Substitutions in a minibinder against a Zmiz1 repeat domain protein

The target is the Zmiz1 N-terminal tetratricopeptide repeat domain-containing protein from Rhabditomorpha.

Target sequence: MTDDISYEEHVQQNNQRLISIKMSLMEEHTFPSACTELTQWCGDQRAFSSYFEENLLAALQVAVENGTKDGFDFTLAHQLISACFTHRKLLSKESATRINRWYEQFRRLKKSGGKRKRKTETSQSSAPLPVDPSMETITVTDRFASLLSWLG

Starting binder sequence: SSEAREELRRLYEKLAKIEKRLRQIGEQIEEIKEIIREAIKRGDEPGAEEIFESLLRQARELKEEQDFNQKQRKSTIRRIKRVIKENQ

This is the structural model for those sequences.
């Protein structure tokens, strides 16, 4: 019976699901299951479209705001942000930048968990850190070729 | 029965609409593929990343709608077969 819904209704249902997930991210007891559900959703590249972008980012913002508070599961929030970081460039530049900032915030909080807090931030870096060569080998032309292949 | 014939008529009309939309989506995907081939020929020019991001979003949205309509097509065909079998 759900097979007979219009494409527009399908989009609406997924946006309502994202809103429901966002509400669950606001409470400690439902936060873990909401993070897990949203992480599974973000594993599907189709989740990263203009139809869902606004509600996805709203849910992620709640997860980030609460995931650093006492009583909320930081590890699950970090896993969620990492999943979204992988596909962030499928969204607008503004949204990708927000996800990148949240990812870097969580990465630094994880590293500061007691072991290297006092040393690495004051270290000798006199120049910008080198860009990861594996991150730099993908050109726009390579990305076009990959998209062409994906389209079949 | 006349009820079965009416239901089959409705299902065949739905199927025709789905198949028309799938053809339109296929044509739009082929247009995107040509734009990509042109972009590869031009190489890494200013603005190419913005073009890529726009085409990727369009392509993903078309592929999602394609997948949805392919599932609807499969379901509609299955229902047609069931109505025919149940009214032999």
């Amino acid at each position: 019976m759900t097979d007979d819904i219009s494409y527009e209704e399908h989009v609406q249902q997924n946006n309502q699901r994202l809103i429901s997930i966002k509400m669950s991210l606001m409470e400690e007891h439902t936060f873990p299951s909401a993070c897990t559900e949203l992480t599974q959703w973000c594993g599907d590249q189709r989740a990263f479209s203009s139809y869902f972008e606004e509600n996805l980012l709203a849910a992620l913002q709640v997860a980030v705001e609460n995931g650093t508070k006492d009583g909320f599961d930081f590890t699950l929030a970090h896993q969620l942000i990492s999943a979204c970081f992988t596909h962030r460039k499928l969204l607008s530049k503004e949204s990708a930048t927000r996800i990148n900032r949240w990812y870097e915030q969580f990465r630094r909080l994880k590293k500061s968990g007691g072991k290297r807090k006092r040393k690495t931030e004051t270290s000798q870096s006199s120049a910008p850190l080198p860009v990861d060569p594996s991150m730099e080998t993908i050109t726009v032309t390579d990305r076009f070729a990959s998209l062409l292949s994906w389209l079949g | 029965s006349s009820e079965a014939r009416e239901e089959l008529r409705r299902l065949y009309e739905k199927l025709a609409k789905i198949e028309k939309r799938l053809r339109q989506i296929g044509e739009q995907i082929e247009e995107i593929k040509e734009i990509i081939r042109e972009a590869i020929k031009r190489g890494d020019e200013p603005g190419a990343e913005e073009i890529f991001e726009s085409l990727l979003r369009q392509a993903r949205e078309l592929k999602e709608e394609q997948d949805f309509n392919q599932k609807q097509r499969k379901s509609t065909i299955r229902r047609i077969k069931r109505v025919i079998k149940e009214n032999q």

All structures and outcomes below are computed predictions, plausible but not verified by measurement.

1. With binder Leu56 to Pro, the modelled interface deteriorates. Leucine in the second helix rests against the target's Leu90 and Leu147, whereas the variant cannot be placed reliably. Proline probably both removes this packing and disrupts the helix. The starting binder remains the best design so far.

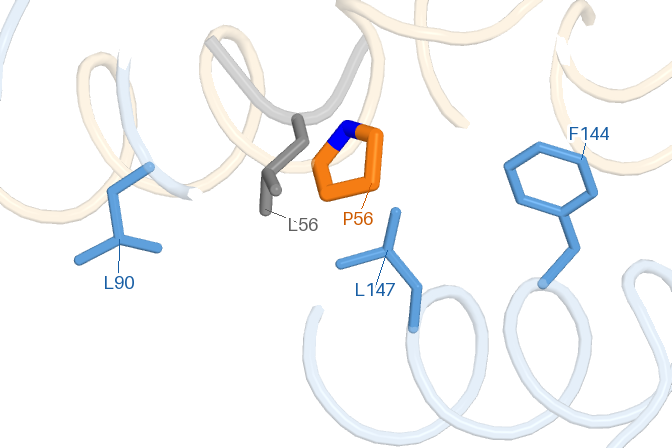
Leu56 to Pro near target Leu90, Phe144 and Leu147, with the old side chain gray, the new one orange and target residues blue. Throughout, dashed lines are the polar contacts of just the one model drawn; the discussion ignores those that don't recur across predictions.

2. Binder Ala39 to Gln leaves the modelled interface essentially unchanged. Both side chains touch target Phe144 from the first helix, suggesting room for a longer, polar residue. The substitution is not kept.

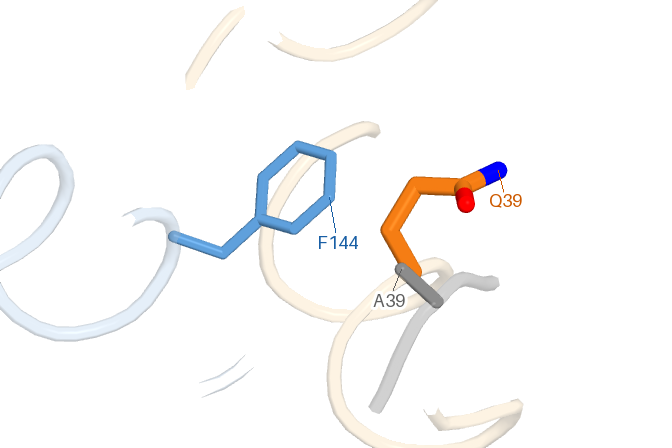
Ala39 to Gln beside target Phe144.

3. When binder Glu49 to Arg is combined with Phe52 to Met, the modelled interface deteriorates sharply. Glu49 originally forms a salt bridge with target Arg143, and Phe52 lies against target Arg143, Phe144 and Leu147. The variant has no dependable placement. Charge reversal and loss of the ring could each contribute, and neither is kept.

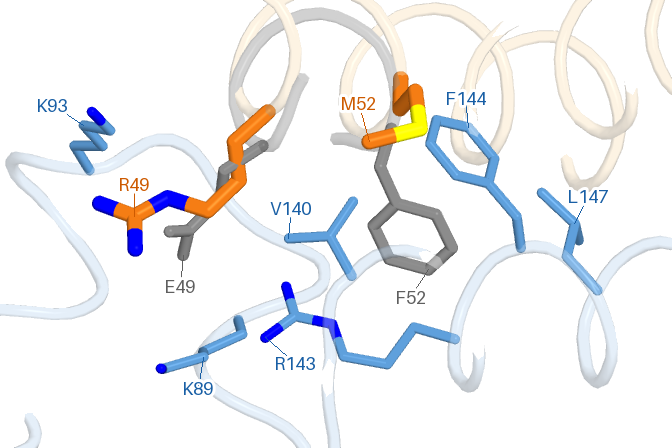
Phe52 to Met and Glu49 to Arg, laid onto the earlier design's pose, near target Arg143, Phe144 and Leu147.

4. Binder Ile29 to Val, Glu49 to Lys and Glu65 to Arg together make little difference to the modelled interface. Valine still reaches target Leu151, but Lys49 faces the like charge of target Arg143, and position 65 leaves target Tyr7. The binder shifts, gaining contacts with target Glu9 and Met23 that may offset the losses. The starting design stands.

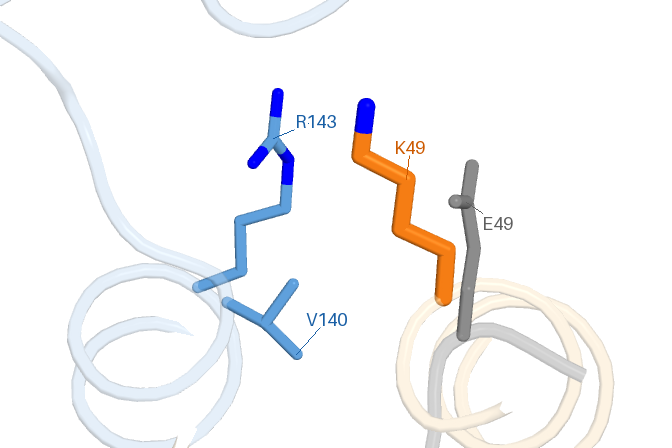
Glu49 to Lys near target Val140 and Arg143, with the old binder laid onto the new pose.

5. The modelled interface holds steady with binder Ile40 to Gln and Arg60 to Val. Gln40 retains target Phe144 but loses Ala145, while Val60 retains target Trp150 and exchanges Leu90 for Ser49. The surviving aromatic contacts may explain the tolerance. Neither substitution is adopted.

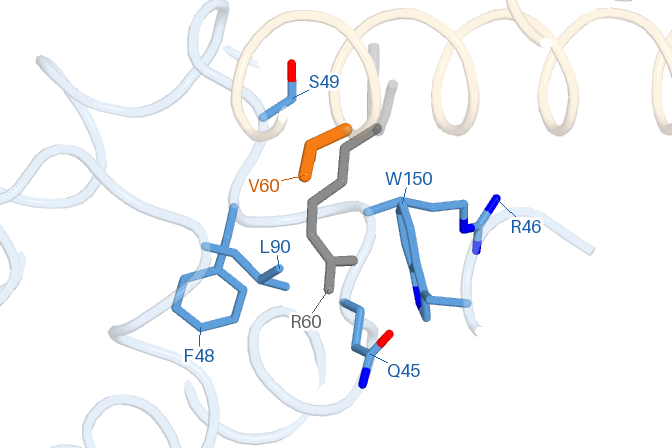
Arg60 to Val near target Ser49, Leu90 and Trp150.

6. Binder Phe52 to Ile with Ser75 to Tyr causes the modelled interface to deteriorate severely. The variant, which cannot be positioned with confidence, replaces the ring beside target Phe144 and Leu147 and the serine hydrogen-bonded to target Asp3. Variant 3 also lacks Phe52, hinting that the ring matters, although neither isolates it. The pair is discarded.

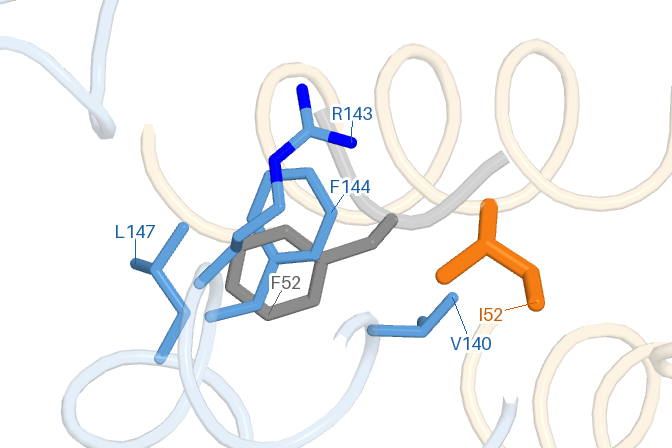
Phe52 to Ile near target Arg143, Phe144 and Leu147.

7. With binder Arg10 to Tyr, Glu64 to Ser and Lys71 to Asp, the modelled interface improves. Positions 10 and 71, previously without stable contacts, gain a hydrogen bond to target Asp4 and a salt bridge to target Arg46, respectively. Ser64 trades packing against target Tyr7 and Phe52 for a hydrogen bond to Tyr7. These polar pairings apparently outweigh lost links to target Arg143 and Asp3. All three substitutions are carried forward.

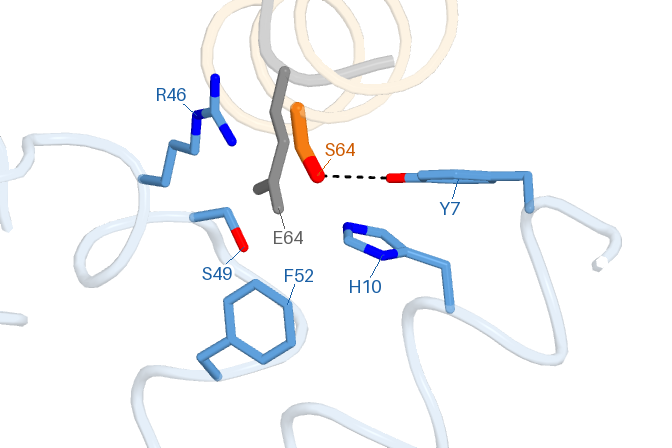
Glu64 to Ser near target Tyr7, Arg46 and Phe52.

8. Binder Asp44 to Glu, Ser64 to Tyr and Asp67 to Gly improve the modelled interface. The longer Glu44, in the loop between the helices, extends its hydrogen bonding from target Thr141 to Thr139 and the Val140 backbone. Tyr64 nestles among target Tyr7, His10, Val11, Arg46 and Phe52, hydrogen-bonding to His10 and Asn14. Together these gains seem to outweigh the salt bridge between Asp67 and target Arg46, which glycine forfeits. This becomes the best design so far.

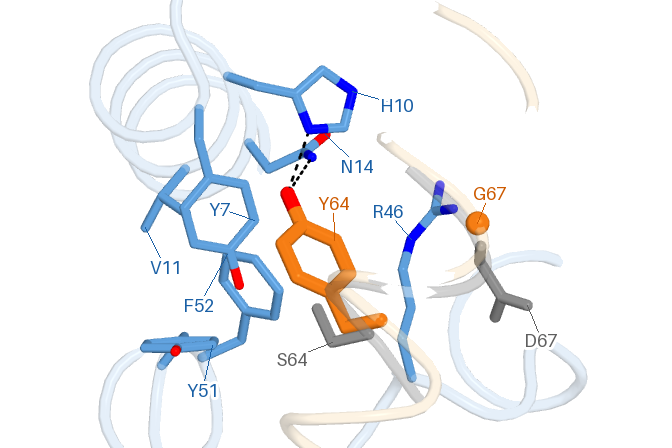
Ser64 to Tyr and Asp67 to Gly near target Tyr7, His10, Asn14 and Arg46.

9. The modelled interface deteriorates with binder Ala59 to Tyr and Phe68 to Trp. Tyr59 adds target Leu147 to its Leu151 contact, and Trp68 meets the same target Ser6, Tyr7 and His10 as before. However, binder Ile29 loses target Leu151, and binder Arg60 and Lys63 lose target Trp150. The added bulk may displace these neighbors, and both substitutions are dropped.

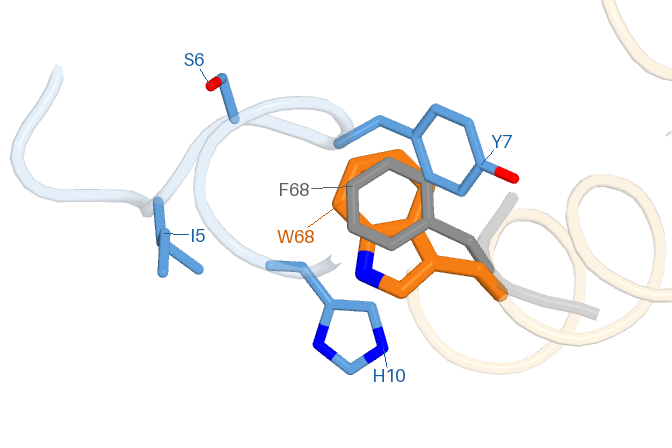
Phe68 to Trp beside target Ser6, Tyr7 and His10.

10. Binder Tyr64 to Phe improves the modelled interface. The ring keeps its packing partners while giving up hydrogen bonds to target His10 and Asn14. By inference, this pocket rewards the ring itself, and burying a hydroxyl may cost more than its bonds return. Phe64 is retained.

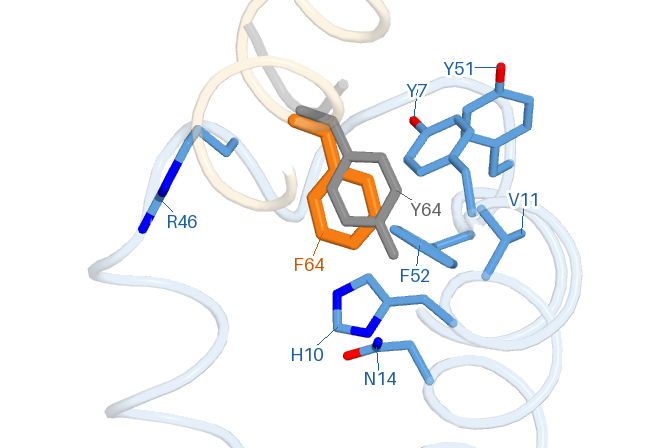
Tyr64 to Phe among target Tyr7, His10, Asn14 and Phe52.

11. On combining binder Ala39 to Gln with Glu61 to Asp, the modelled interface improves. Gln39 again simply touches target Phe144. The shorter Asp61 preserves contacts with target Ser50 and Tyr51 and adds hydrogen bonds to Ser49 and the Ser50 backbone, while binder Arg60 gains a salt bridge to target Glu53. Since Gln39 alone is neutral in variant 2, Asp61 is the likelier contributor, though it is not tested alone. Both enter the best design so far.

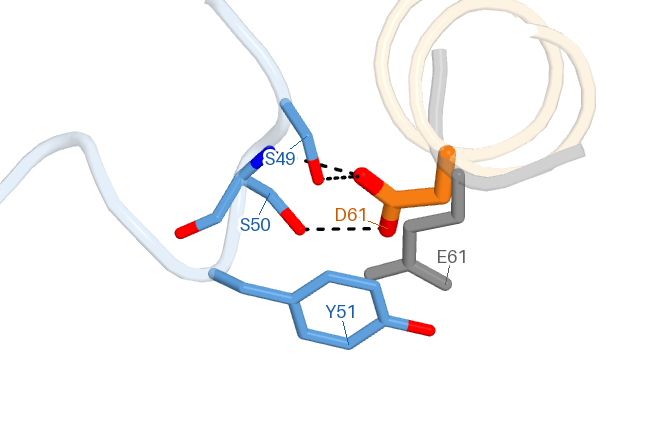
Glu61 to Asp beside target Ser49, Ser50 and Tyr51.

12. Binder Arg60 to Lys has no appreciable effect on the modelled interface. Lysine keeps target Leu90 and Trp150 but loses the salt bridge to target Glu53, the hydrogen bond to the Phe48 backbone and contact with Ser49 and Ser50. As with valine earlier, arginine's additional contacts appear dispensable. Arg60 stays.

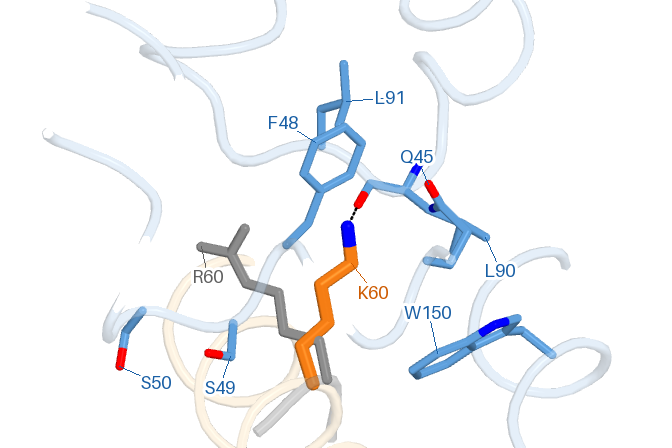
Arg60 to Lys near target Phe48, Leu90 and Trp150.

13. With binder Lys14 to Ile, Leu56 to Ile and Arg79 to Tyr, the modelled interface deteriorates greatly. Ile56 retains target Leu90 and Leu147, but Lys14 and Arg79 both surrender salt bridges to target Asp4, with only a contact between Tyr79 and target Met1 in return. Lost charge pairing is a plausible cause, though isoleucine's branched shape may also contribute. None is kept.

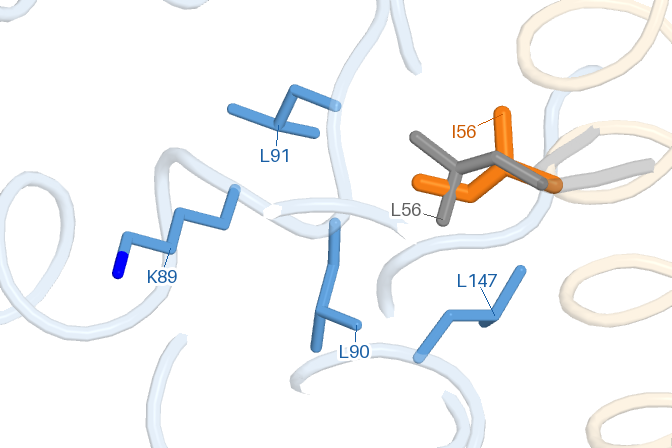
Leu56 to Ile near target Leu90 and Leu147.

14. The modelled interface is about the same after binder Phe68 to Tyr. The ring stays against target Ser6, Tyr7 and His10, and the residue gains hydrogen bonds to the Ile5 and Tyr7 backbone. These bring no evident benefit, so Phe68 remains.

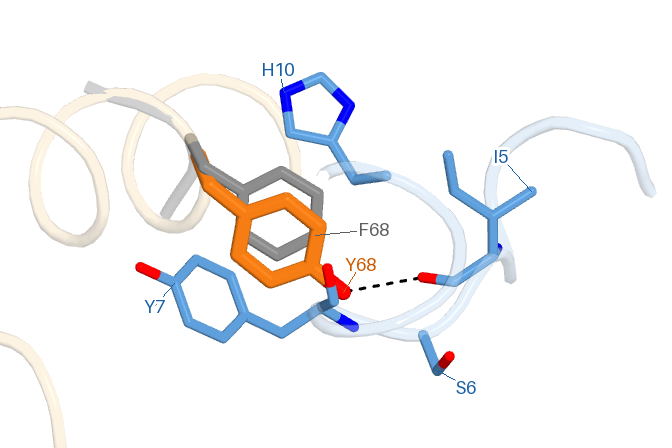
Phe68 to Tyr beside target Ile5, Ser6, Tyr7 and His10.

15. Binder Glu44 to Leu, Ala59 to Tyr and Lys63 to Gln make the modelled interface deteriorate. Leu44 touches target Val140 but cannot reproduce glutamate's hydrogen bonds there and at Thr141. Gln63 leaves target Trp150 and Leu151 for Arg46, while Tyr59 spreads across Leu147, Trp150 and Leu151. As in variant 9, binder Ile29 loses target Leu151, suggesting crowding by tyrosine. The set is not adopted.

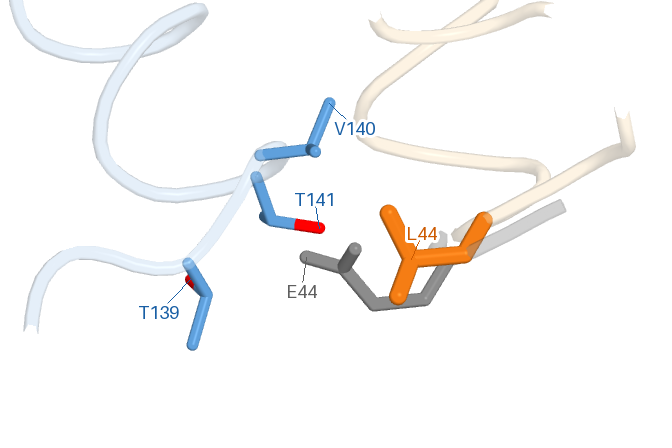
Glu44 to Leu near target Thr139, Val140 and Thr141.

16. The modelled interface deteriorates with binder Glu65 to Gln. Both residues touch target Tyr7, although binder Arg60 slips from target Ser50 and binder Phe68 from target Ile5. The contacts offer no clear explanation, particularly as variant 4 tolerates arginine here. Glu65 stays.

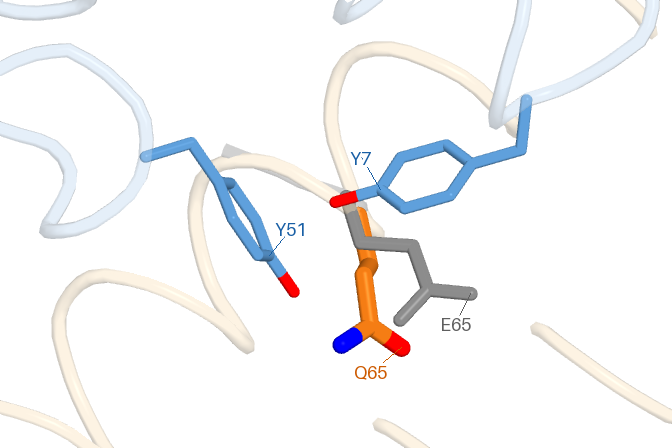
Glu65 to Gln near target Tyr7 and Tyr51.

17. When binder Ile40 to Trp accompanies Asp61 to Leu, the modelled interface deteriorates markedly. Trp40 abandons target Phe144 and Ala145 for Thr141. Leu61 still touches target Tyr51, but its nonpolar side chain cannot hydrogen-bond to Ser49 and Ser50. Either loss could be responsible, and the variant is set aside.

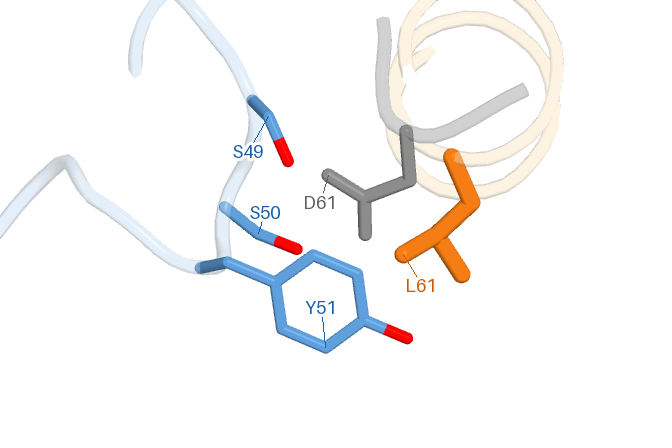
Asp61 to Leu beside target Ser49, Ser50 and Tyr51.

18. Binder Lys14 to Leu, Gln39 to Asp and Arg79 to Trp lead the modelled interface to deteriorate steeply. Asp39 keeps target Phe144, but the salt bridges to target Asp4 vanish. The binder shifts, bringing Leu14 to target Gln45 and Trp79 to target His87, Lys89 and Leu90, while binder Glu44 loses its bonds to target Thr141. Together with variant 13, this suggests that pairing with Asp4 helps anchor the binder. None is carried forward.

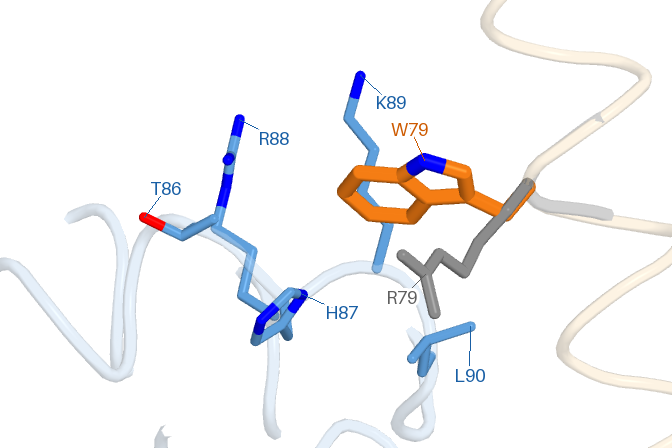
Arg79 to Trp near target His87, Lys89 and Leu90, with the old binder laid onto the new pose.

The best design overall is variant 11, whose modelled interface is confidently placed and greatly improved over the start. It carries Arg10 to Tyr, Ala39 to Gln, Asp44 to Glu, Glu61 to Asp, Glu64 to Phe, Asp67 to Gly and Lys71 to Asp.

Final binder sequence: SSEAREELRYLYEKLAKIEKRLRQIGEQIEEIKEIIREQIKRGEEPGAEEIFESLLRQARDLKFEQGFNQDQRKSTIRRIKRVIKENQ

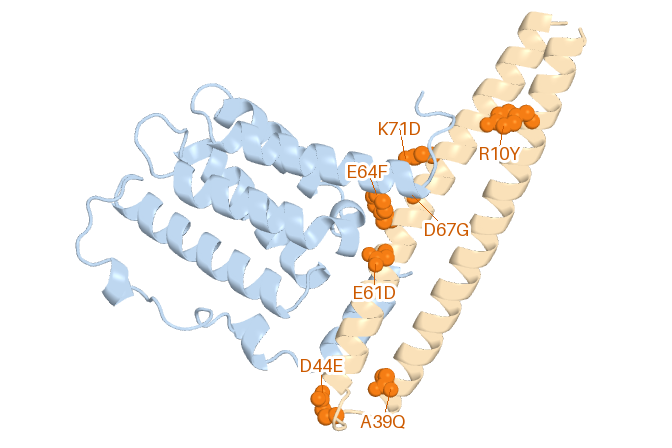
The whole final complex, with the target pale blue, the binder pale orange and side chains that differ from the start as orange spheres.

The predictions favor a binder that covers two largely hydrophobic patches. Against target Phe144, Leu147, Leu148 and Leu151, they favor nonpolar binder residues such as Ile36, Phe52 and Leu56, with a small Ala59. Around target Tyr7 and His10, they favor aromatic rings: Phe rather than Tyr at binder position 64, and either at 68. Binder positions 39 and 60 are more permissive.

The favored polar anchors, inferred from combined substitutions, are positive side chains at binder positions 14 and 79 for target Asp4, Glu44 for the target backbone at Val140 and Thr141, and Asp61 for target Ser49 and Ser50. The predictions argue against proline at binder position 56 and glutamine at 65 and, less directly, against losing the ring at 52, placing bulky rings at 40 or 59, or replacing the polar anchors with hydrophobic residues.